# Designing a minibinder against archease

The target is archease from *Archaeoglobus fulgidus*: MKYRFIDHTADIAFEVYGSNLRELFENAALAFYDAFVDTSGIGIEREVGVECEGEDVEITLYRWLNELLYLFDTEFFAAKDVEVEVEEGDGVKASGKLRGGRFSAEMVKVEPKAITLHKFRVEKTDKGYVAFVVVDI

The starting binder is: QAPFENFSPEESAREIREFGNYSEDEIRLGVRVAARLLRAGVSDAEERRAALREYFDDEALVEKLAEILERLQ

This is the structural model for those sequences.
């Protein structure tokens, strides 16, 4: 299971799963786009590079999702394919290649307003990682 | 919706950066909110300012963002 949506009164919440950090970040991006856009009519028209970093996995994943929100709002971009490299050292660095295209207004399921820190967490499990994310709408 | 063909997040960010001493986080938020207003088709000047004031207390920044939006209409 890559992710599941969780009922929330005025927000979208999801849990994201990955056997490693690469998969966790890839699946977080897929969950984001599935929550907000019907990508069935979008082709692979361009590739967008996204980089972010932070002191730990939680902050880096938060920044990762904020980069996706920025592209969503400023370029109408939705990814169909996501490849992420994650490097752990003094901190965490994520480098993604997002392949997709421009969505139109009628493809938007619901408008994301902000990635929140409400209950935002990443936990290591015996099967890898799980993250909990709440997006204001 | 084709209202974004003339919109450049990079040019708008540069314009805000040159306008005042704002953090990069504030600049990116301003650009993002401006883009959302364009996408939603919000063309009324007072409606735009009201929406921007929900994000920013700084009236100079609100007016700068409203100016950017007006030029793109």
């Amino acid at each position: 299971m890559k992710y599941r949506f969780i009922d929330h009164t005025a927000d979208i919440a999801f849990e994201v799963y990955g056997s490693n950090l690469r998969e966790l970040f890839e699946n977080a991006a897929l969950a984001f786009y599935d929550a907000f856009v019907d990508t069935s009519g979008i082709g692979i028209e361009r590739e967008v590079g996204v980089e972010c970093e932070g002191e730990d996995v939680e902050i880096t994943l938060y920044r990762w999702l904020n980069e996706l929100l920025y592209l969503f709002d400023t370029e109408f971009f939705a990814a169909k394919d996501v490849e992420v490299e994650v490097e752990e050292g003094d901190g965490v660095k994520a480098s993604g290649k997002l392949r997709g295209g421009r969505f139109s207004a009628e493809m938007v399921k619901v408008e994301p307003k902000a990635i929140t820190l409400h209950k935002f967490r990443v936990e290591k499990t015996d099967k890898g990682y799980v993250a909990f994310v709440v997006v204001d709408i | 919706q084709a209202p974004f063909e003339n919109f450049s997040p990079e040019e708008s960010a540069r314009e805000i950066r040159e306008f005042g001493n704002y953090s990069e986080d504030e600049i990116r938020l301003g650009v993002r909110v401006a883009a959302r207003l364009l996408r939603a088709g919000v063309s009324d000047a007072e409606e735009r300012r009201a929406a921007l004031r929900e994000y920013f207390d700084d009236e100079a920044l609100v007016e700068k963002l409203a100016e950017i939006l007006e030029r793109l209409q």

All structures and outcomes here are computed predictions, untested by experiment.

## The Phe76 contact and the binder's periphery

The first design makes the mutation Phe4→Trp in binder helix 1, where Phe4 rests against target Phe76. Compared with the reference, meaning the best design so far, predicted binding is equivalent, and the mutation is not kept. Tryptophan also meets Phe76, which suggests that a larger, mostly nonpolar ring can do the same job.

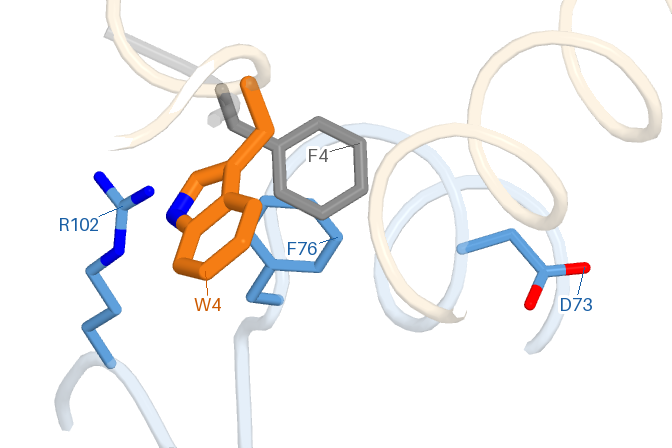
Phe4→Trp, with the old side chain gray, the new one orange, and target Asp73, Phe76 and Arg102 blue. The close-ups each come from a single predicted structure, whose polar contacts are dashed; the text follows the consensus of the predictions, so the two can differ.

Binder Phe56 lies in a loop and has no stable contact with the target. Introduced into the binder, Phe56→Val greatly improves predicted affinity, and this design becomes the reference. Valine makes no stable contact either, although a salt bridge appears between binder Asp25 and target Arg63. The smaller residue may let the binder settle differently, but no direct contact explains the gain.

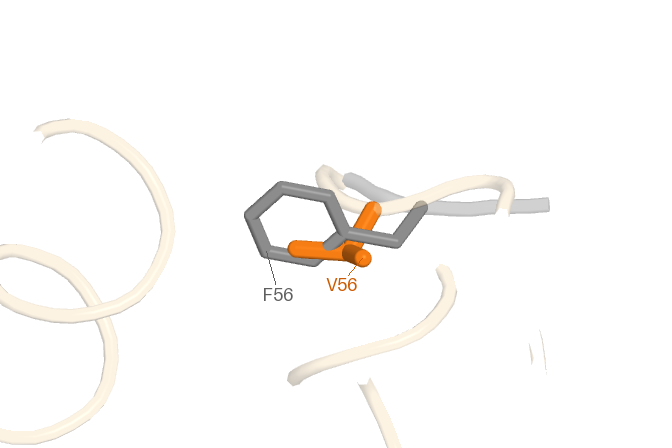
Phe56→Val, with the old binder superimposed on the new pose and no target residue near enough to draw.

Glu54→Gln removes a charge from binder helix 4, at a position with no regular target partner in the reference. The effect on predicted binding is neutral, and Glu54 stays. Glutamine finds no partner either, so the charge appears to matter little at this stage.

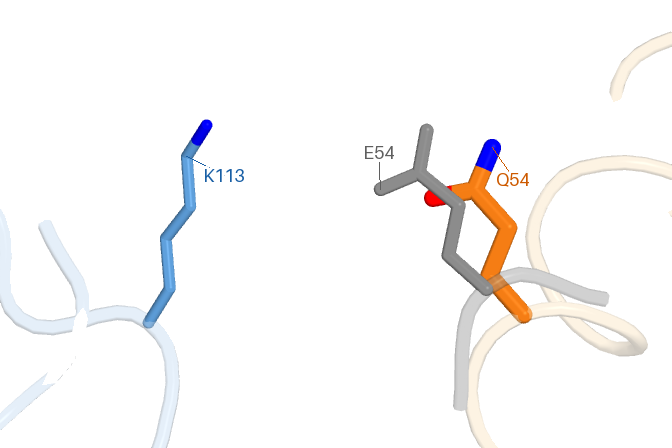
Glu54→Gln beside target Lys113.

## Around target Phe76

Arg39→Phe replaces an arginine in binder helix 3 that forms salt bridges with target Asp73 and Glu111 and leans on target Phe76. Introduce it and what you get is a decline in predicted binding, so the reference stands. The ring touches target Phe76 and Ala105, but in this setting nonpolar packing apparently does not repay the lost charge pairs.

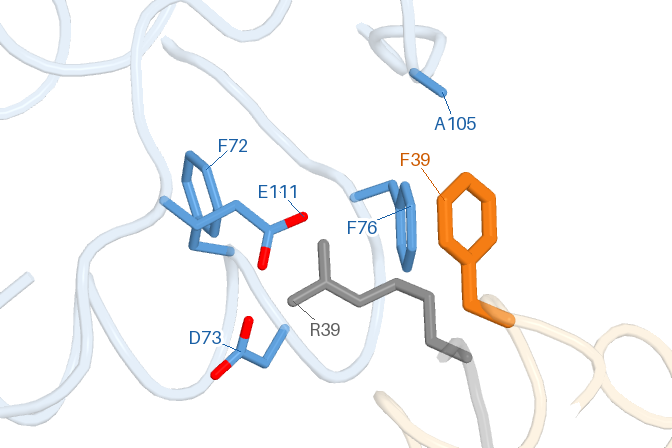
Arg39→Phe among target Phe72, Asp73, Phe76, Ala105 and Glu111.

In the current reference, binder Phe4 contacts both Thr74 and Phe76 of the target. With Phe4→His, the modelled association seems to deteriorate, and Phe4 is retained. Histidine keeps Phe76 and hydrogen-bonds to target Arg102, but it loses Thr74, and binder Glu5 no longer pairs with Arg102. A smaller, polar ring probably covers this patch less well.

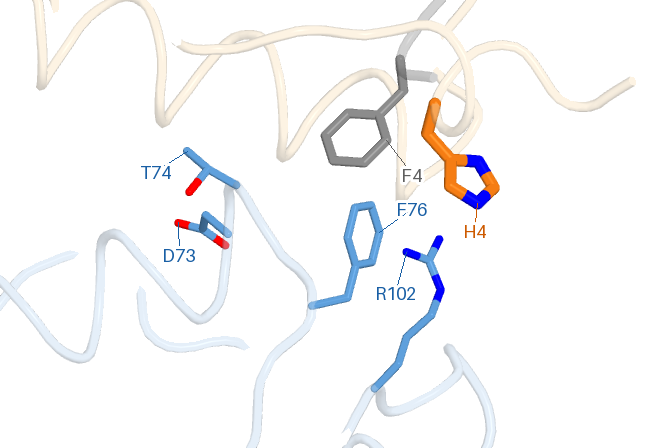
Phe4→His near target Asp73, Thr74, Phe76 and Arg102.

Phe4→Tyr adds a hydroxyl to the same binder ring beside target Thr74 and Phe76. The bottom line is poorer predicted binding, and the design is set aside. Like histidine, tyrosine touches target Phe76 and Arg102, while the Thr74 contact and binder Glu5's salt bridge disappear. A polar group here may draw the ring toward Arg102 at the expense of better interactions.

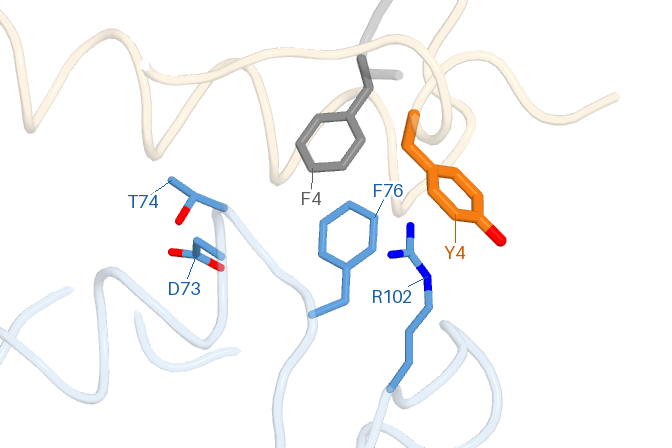
Phe4→Tyr near target Asp73, Thr74, Phe76 and Arg102.

## Binder helix 3 along the target helix

Val31→Leu enlarges a binder side chain that sits against target Tyr70. Predicted binding is far worse than for the reference, so valine stays. Leucine only grazes target Tyr70 and Thr74, and binder Arg36 loses its salt bridges to target Asp73 and Glu111. The likely problem is shape: both residues are hydrophobic, but the longer one may keep the helices from seating closely.

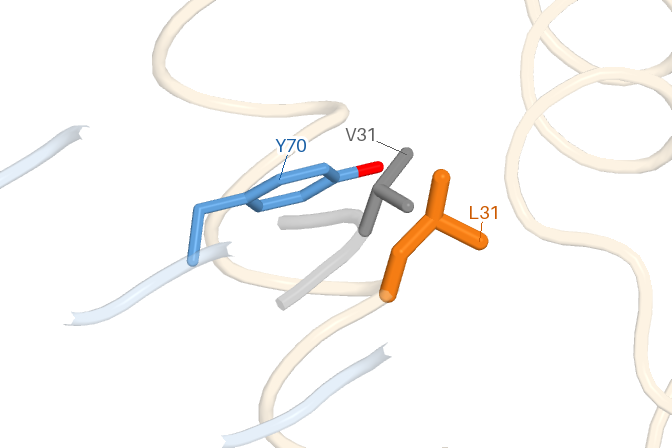
Val31→Leu beside target Tyr70.

Arg39→Trp puts a bulky ring where the binder's arginine meets target Asp73, Glu111 and Phe76. It gives a predicted affinity that is severely compromised, and it is rejected. Tryptophan lies against target Phe76 and Ala105, as phenylalanine does. Both give up the salt bridges, so the larger penalty may reflect the difficulty of fitting an indole here.

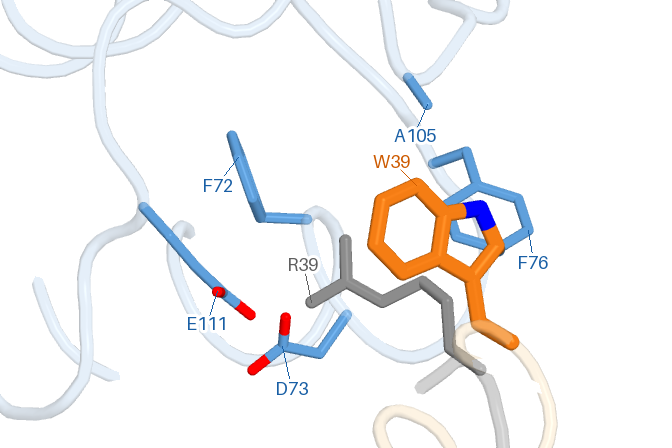
Arg39→Trp among target Phe72, Asp73, Phe76, Ala105 and Glu111.

Binder Arg28 forms a salt bridge with target Glu67 and lies across target Tyr70. The effect of Arg28→Phe on computed binding is detrimental, leaving the reference unchanged. Phenylalanine contacts target Asn66, Glu67 and Tyr70, but it offers the carboxylate no polar partner, which probably outweighs the extra packing.

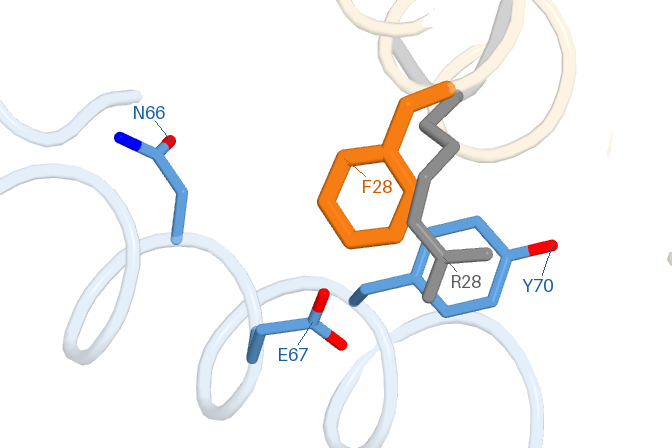
Arg28→Phe facing target Asn66, Glu67 and Tyr70.

The neighboring binder residue, Ile27, has no lasting target contact. Introduce Ile27→Val and there is no real shift in predicted binding, so isoleucine remains. Valine also stays off the target, which may explain the tolerance, although binder Arg36 loses its contacts with target Glu111 and Lys113.

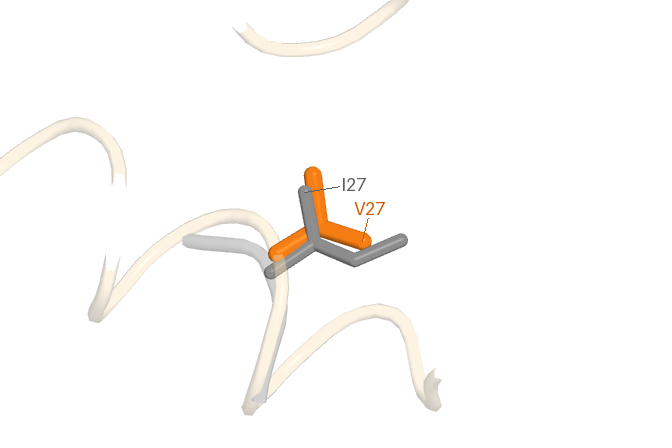
Ile27→Val, with no target residue near enough to draw.

Arg28→His places a different ring where the binder's arginine meets target Glu67 and Tyr70. With this mutation, the modelled association seems to improve, and the design becomes the reference, carrying Val56 and His28. Histidine contacts target Asn66, Glu67 and Tyr70, as phenylalanine does, and also hydrogen-bonds to Glu67. The comparison suggests that this site rewards a ring that can both pack and satisfy the acid.

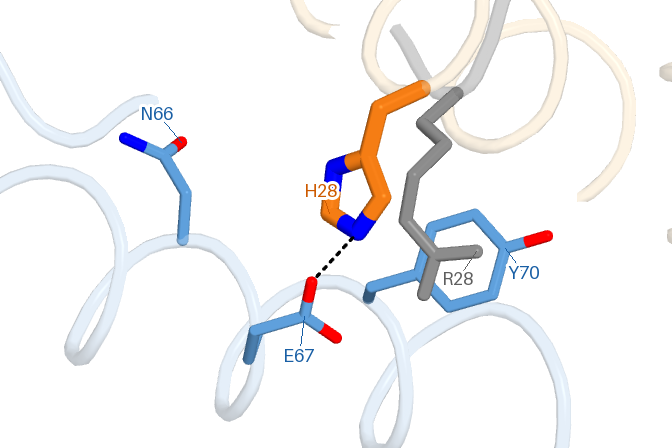
Arg28→His facing target Asn66, Glu67 and Tyr70.

Ala35→Gly removes the binder methyl group that presses on target Thr74. The bottom line is much poorer predicted binding, and alanine is kept. Glycine scarcely reaches target Asp73 and Thr74. It probably leaves a gap in the interface, and its flexible backbone may also destabilize the helix.

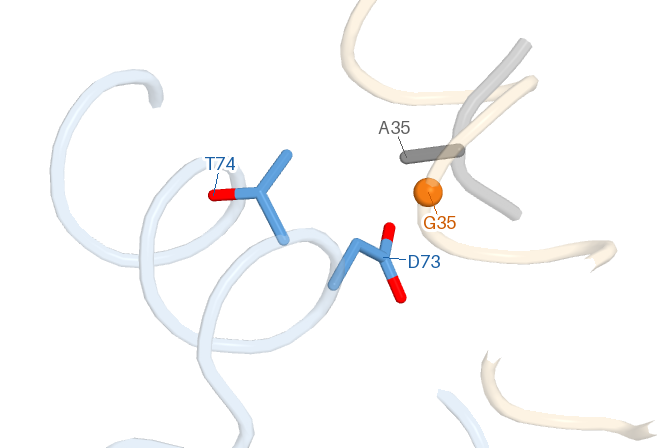
Ala35→Gly opposite target Asp73 and Thr74.

Arg39→Phe now returns in the binder carrying His28, again replacing an arginine that contacts target Asp73, Glu111 and Phe76. Against this reference, predicted binding is equivalent, and Arg39 stays. The ring now touches target Thr74 and Phe76, while binder Phe4 loses both. This different placement may offset the missing salt bridges, though the contacts do not settle the matter. The cost of a mutation can evidently depend on the rest of the sequence.

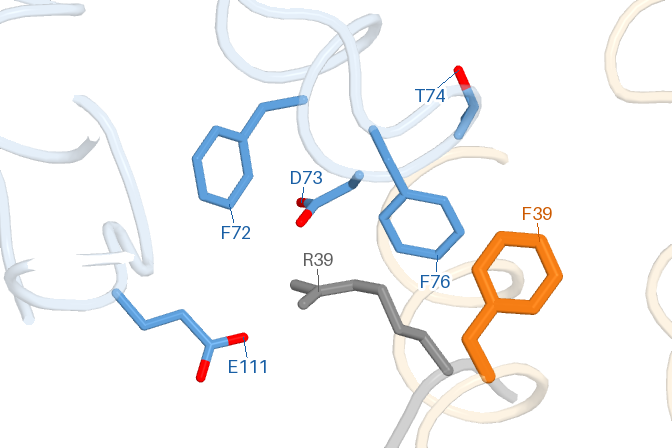
Arg39→Phe among target Phe72, Asp73, Thr74, Phe76 and Glu111.

His28→Ala strips away the binder ring that contacts target Asn66, Glu67 and Tyr70. Introduced into the binder, it compromises predicted affinity and is not kept. Alanine reaches only Tyr70, supporting the idea that histidine contributes through its broader packing and its hydrogen bond.

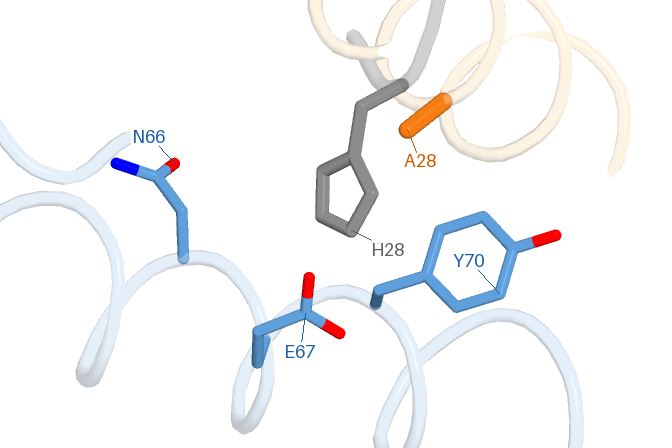
His28→Ala facing target Asn66, Glu67 and Tyr70.

Ala40→Gln lengthens a residue in binder helix 3 that has no stable target contact. The effect on predicted binding is slightly favorable, and Gln40 joins the reference. Glutamine just brushes target Glu111, while binder Arg39 gains contact with target Phe72 and binder His28 loses target Asn66. A small adjustment of the helix could account for the gain, but the evidence is thin.

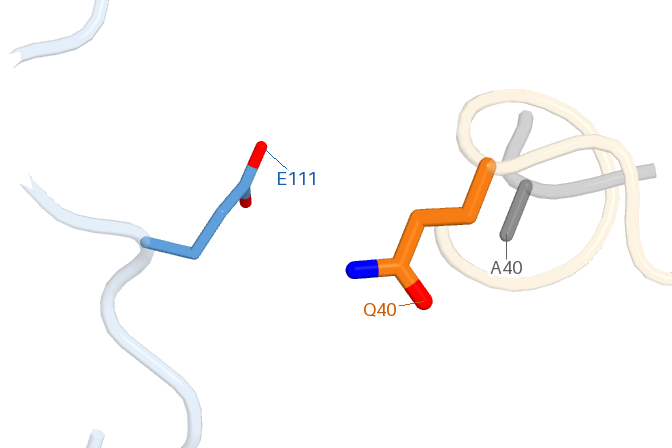
Ala40→Gln near target Glu111.

## The flanks at target Arg102 and Lys113

Glu5, in binder helix 1, forms a salt bridge with target Arg102. Introduce Glu5→Leu and you get a steep decline in predicted binding, so glutamate stays. Leucine finds no lasting partner, and the salt bridges from binder Arg36 to target Asp73 and from binder Glu54 to target Lys113, both present in this reference, also vanish. Glu5 may help hold the whole binder in position.

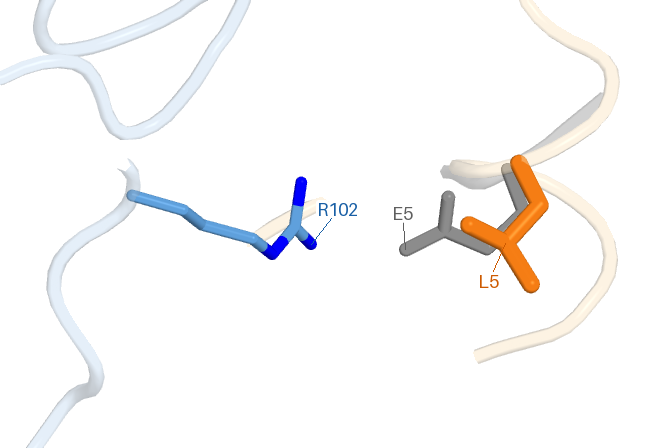
Glu5→Leu beside target Arg102.

Phe4→Arg puts a positive charge where the binder's ring covers target Thr74 and Phe76. With it, the modelled association seems to deteriorate, and the reference stands. Arginine makes no stable target contact, and binder Glu5 loses target Arg102. A flexible cation is probably a poor substitute for the ring, especially near another arginine.

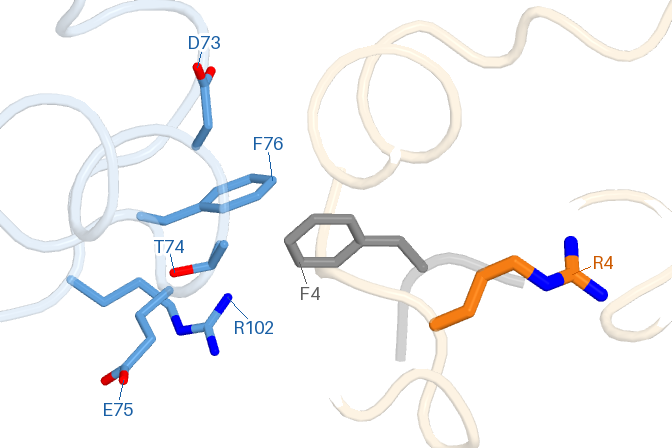
Phe4→Arg near target Asp73, Thr74, Glu75, Phe76 and Arg102.

Tyr55→Glu exchanges a ring in binder helix 4, which rests on target Lys113, for an acid. The bottom line is poorer predicted binding, and tyrosine is retained. Glutamate only skims target Lys113 and Ala114 and forms no salt bridge, while binder Arg36 loses its bonds to target Asp73 and the backbone of target Pro112. Packing against the lysine seems more useful here than an opposite charge that fails to pair with it.

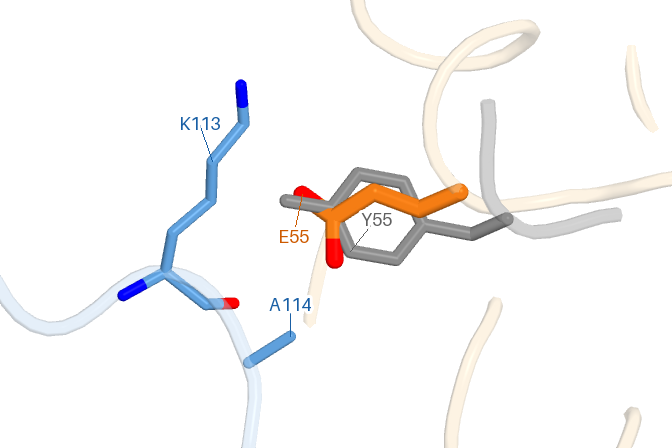
Tyr55→Glu beside target Lys113 and Ala114.

## The site at target Glu67 and Tyr70

His28→Arg restores the starting residue where the binder's histidine hydrogen-bonds to target Glu67 and touches target Tyr70. Predicted binding is worse than for the reference, so histidine stays. Arginine recovers its salt bridge to Glu67 and keeps Tyr70, but binder Asp25 loses target Arg63, and binder Glu54 and Tyr55 lose target Lys113. The compact ring may allow a better fit across the interface.

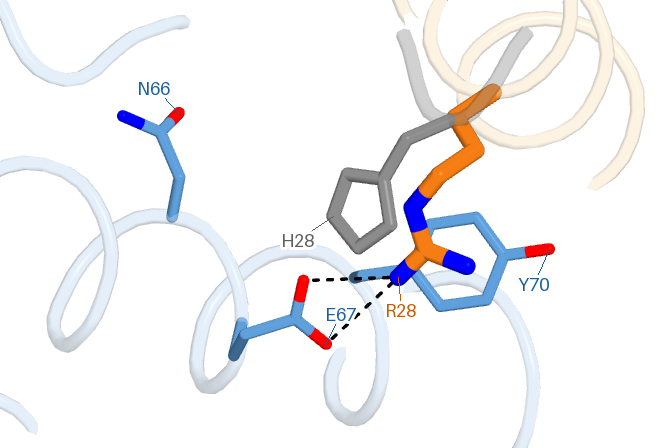
His28→Arg facing target Asn66, Glu67 and Tyr70.

## The interface as a whole

The best design combines Phe56→Val, Arg28→His and Ala40→Gln. It is predicted to bind far better than the starting binder, and its interface is modelled with confidence.

Its sequence is: QAPFENFSPEESAREIREFGNYSEDEIHLGVRVAARLLRQGVSDAEERRAALREYVDDEALVEKLAEILERLQ

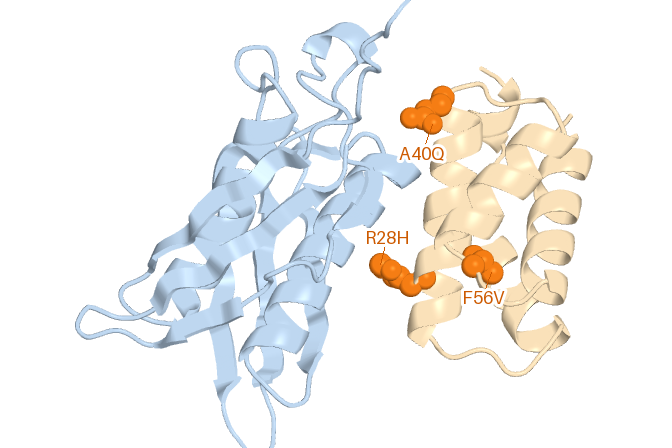
The final complex, with the target pale blue, the binder pale orange and the side chains that differ from the start as orange spheres.

The predictions favor a binder whose helix 3 fits closely against the target helix. Binder Val31 and Ala35 supply small nonpolar contacts with target Tyr70 and Thr74, and both leucine at 31 and glycine at 35 are heavily penalized. At binder position 28, histidine, which packs and hydrogen-bonds to target Glu67, is preferred to arginine, phenylalanine and alanine.

Binder Arg32, Arg36 and Arg39 surround target Asp73, and the last two also pair with target Glu111. The case for Arg32 and Arg36 rests on modelled contacts alone, since neither is mutated. At 39, arginine is the safer choice: phenylalanine is tolerated in only one setting, and tryptophan is best avoided.

On the binder's flanks, the predictions favor a largely nonpolar aromatic ring at 4 for target Phe76, an acid at 5 for target Arg102, and tyrosine over glutamate at 55 for target Lys113. They disfavor histidine, tyrosine and arginine at 4. Among binder positions with little or no target contact, they slightly prefer glutamine to alanine at 40 and strongly prefer valine to phenylalanine at 56.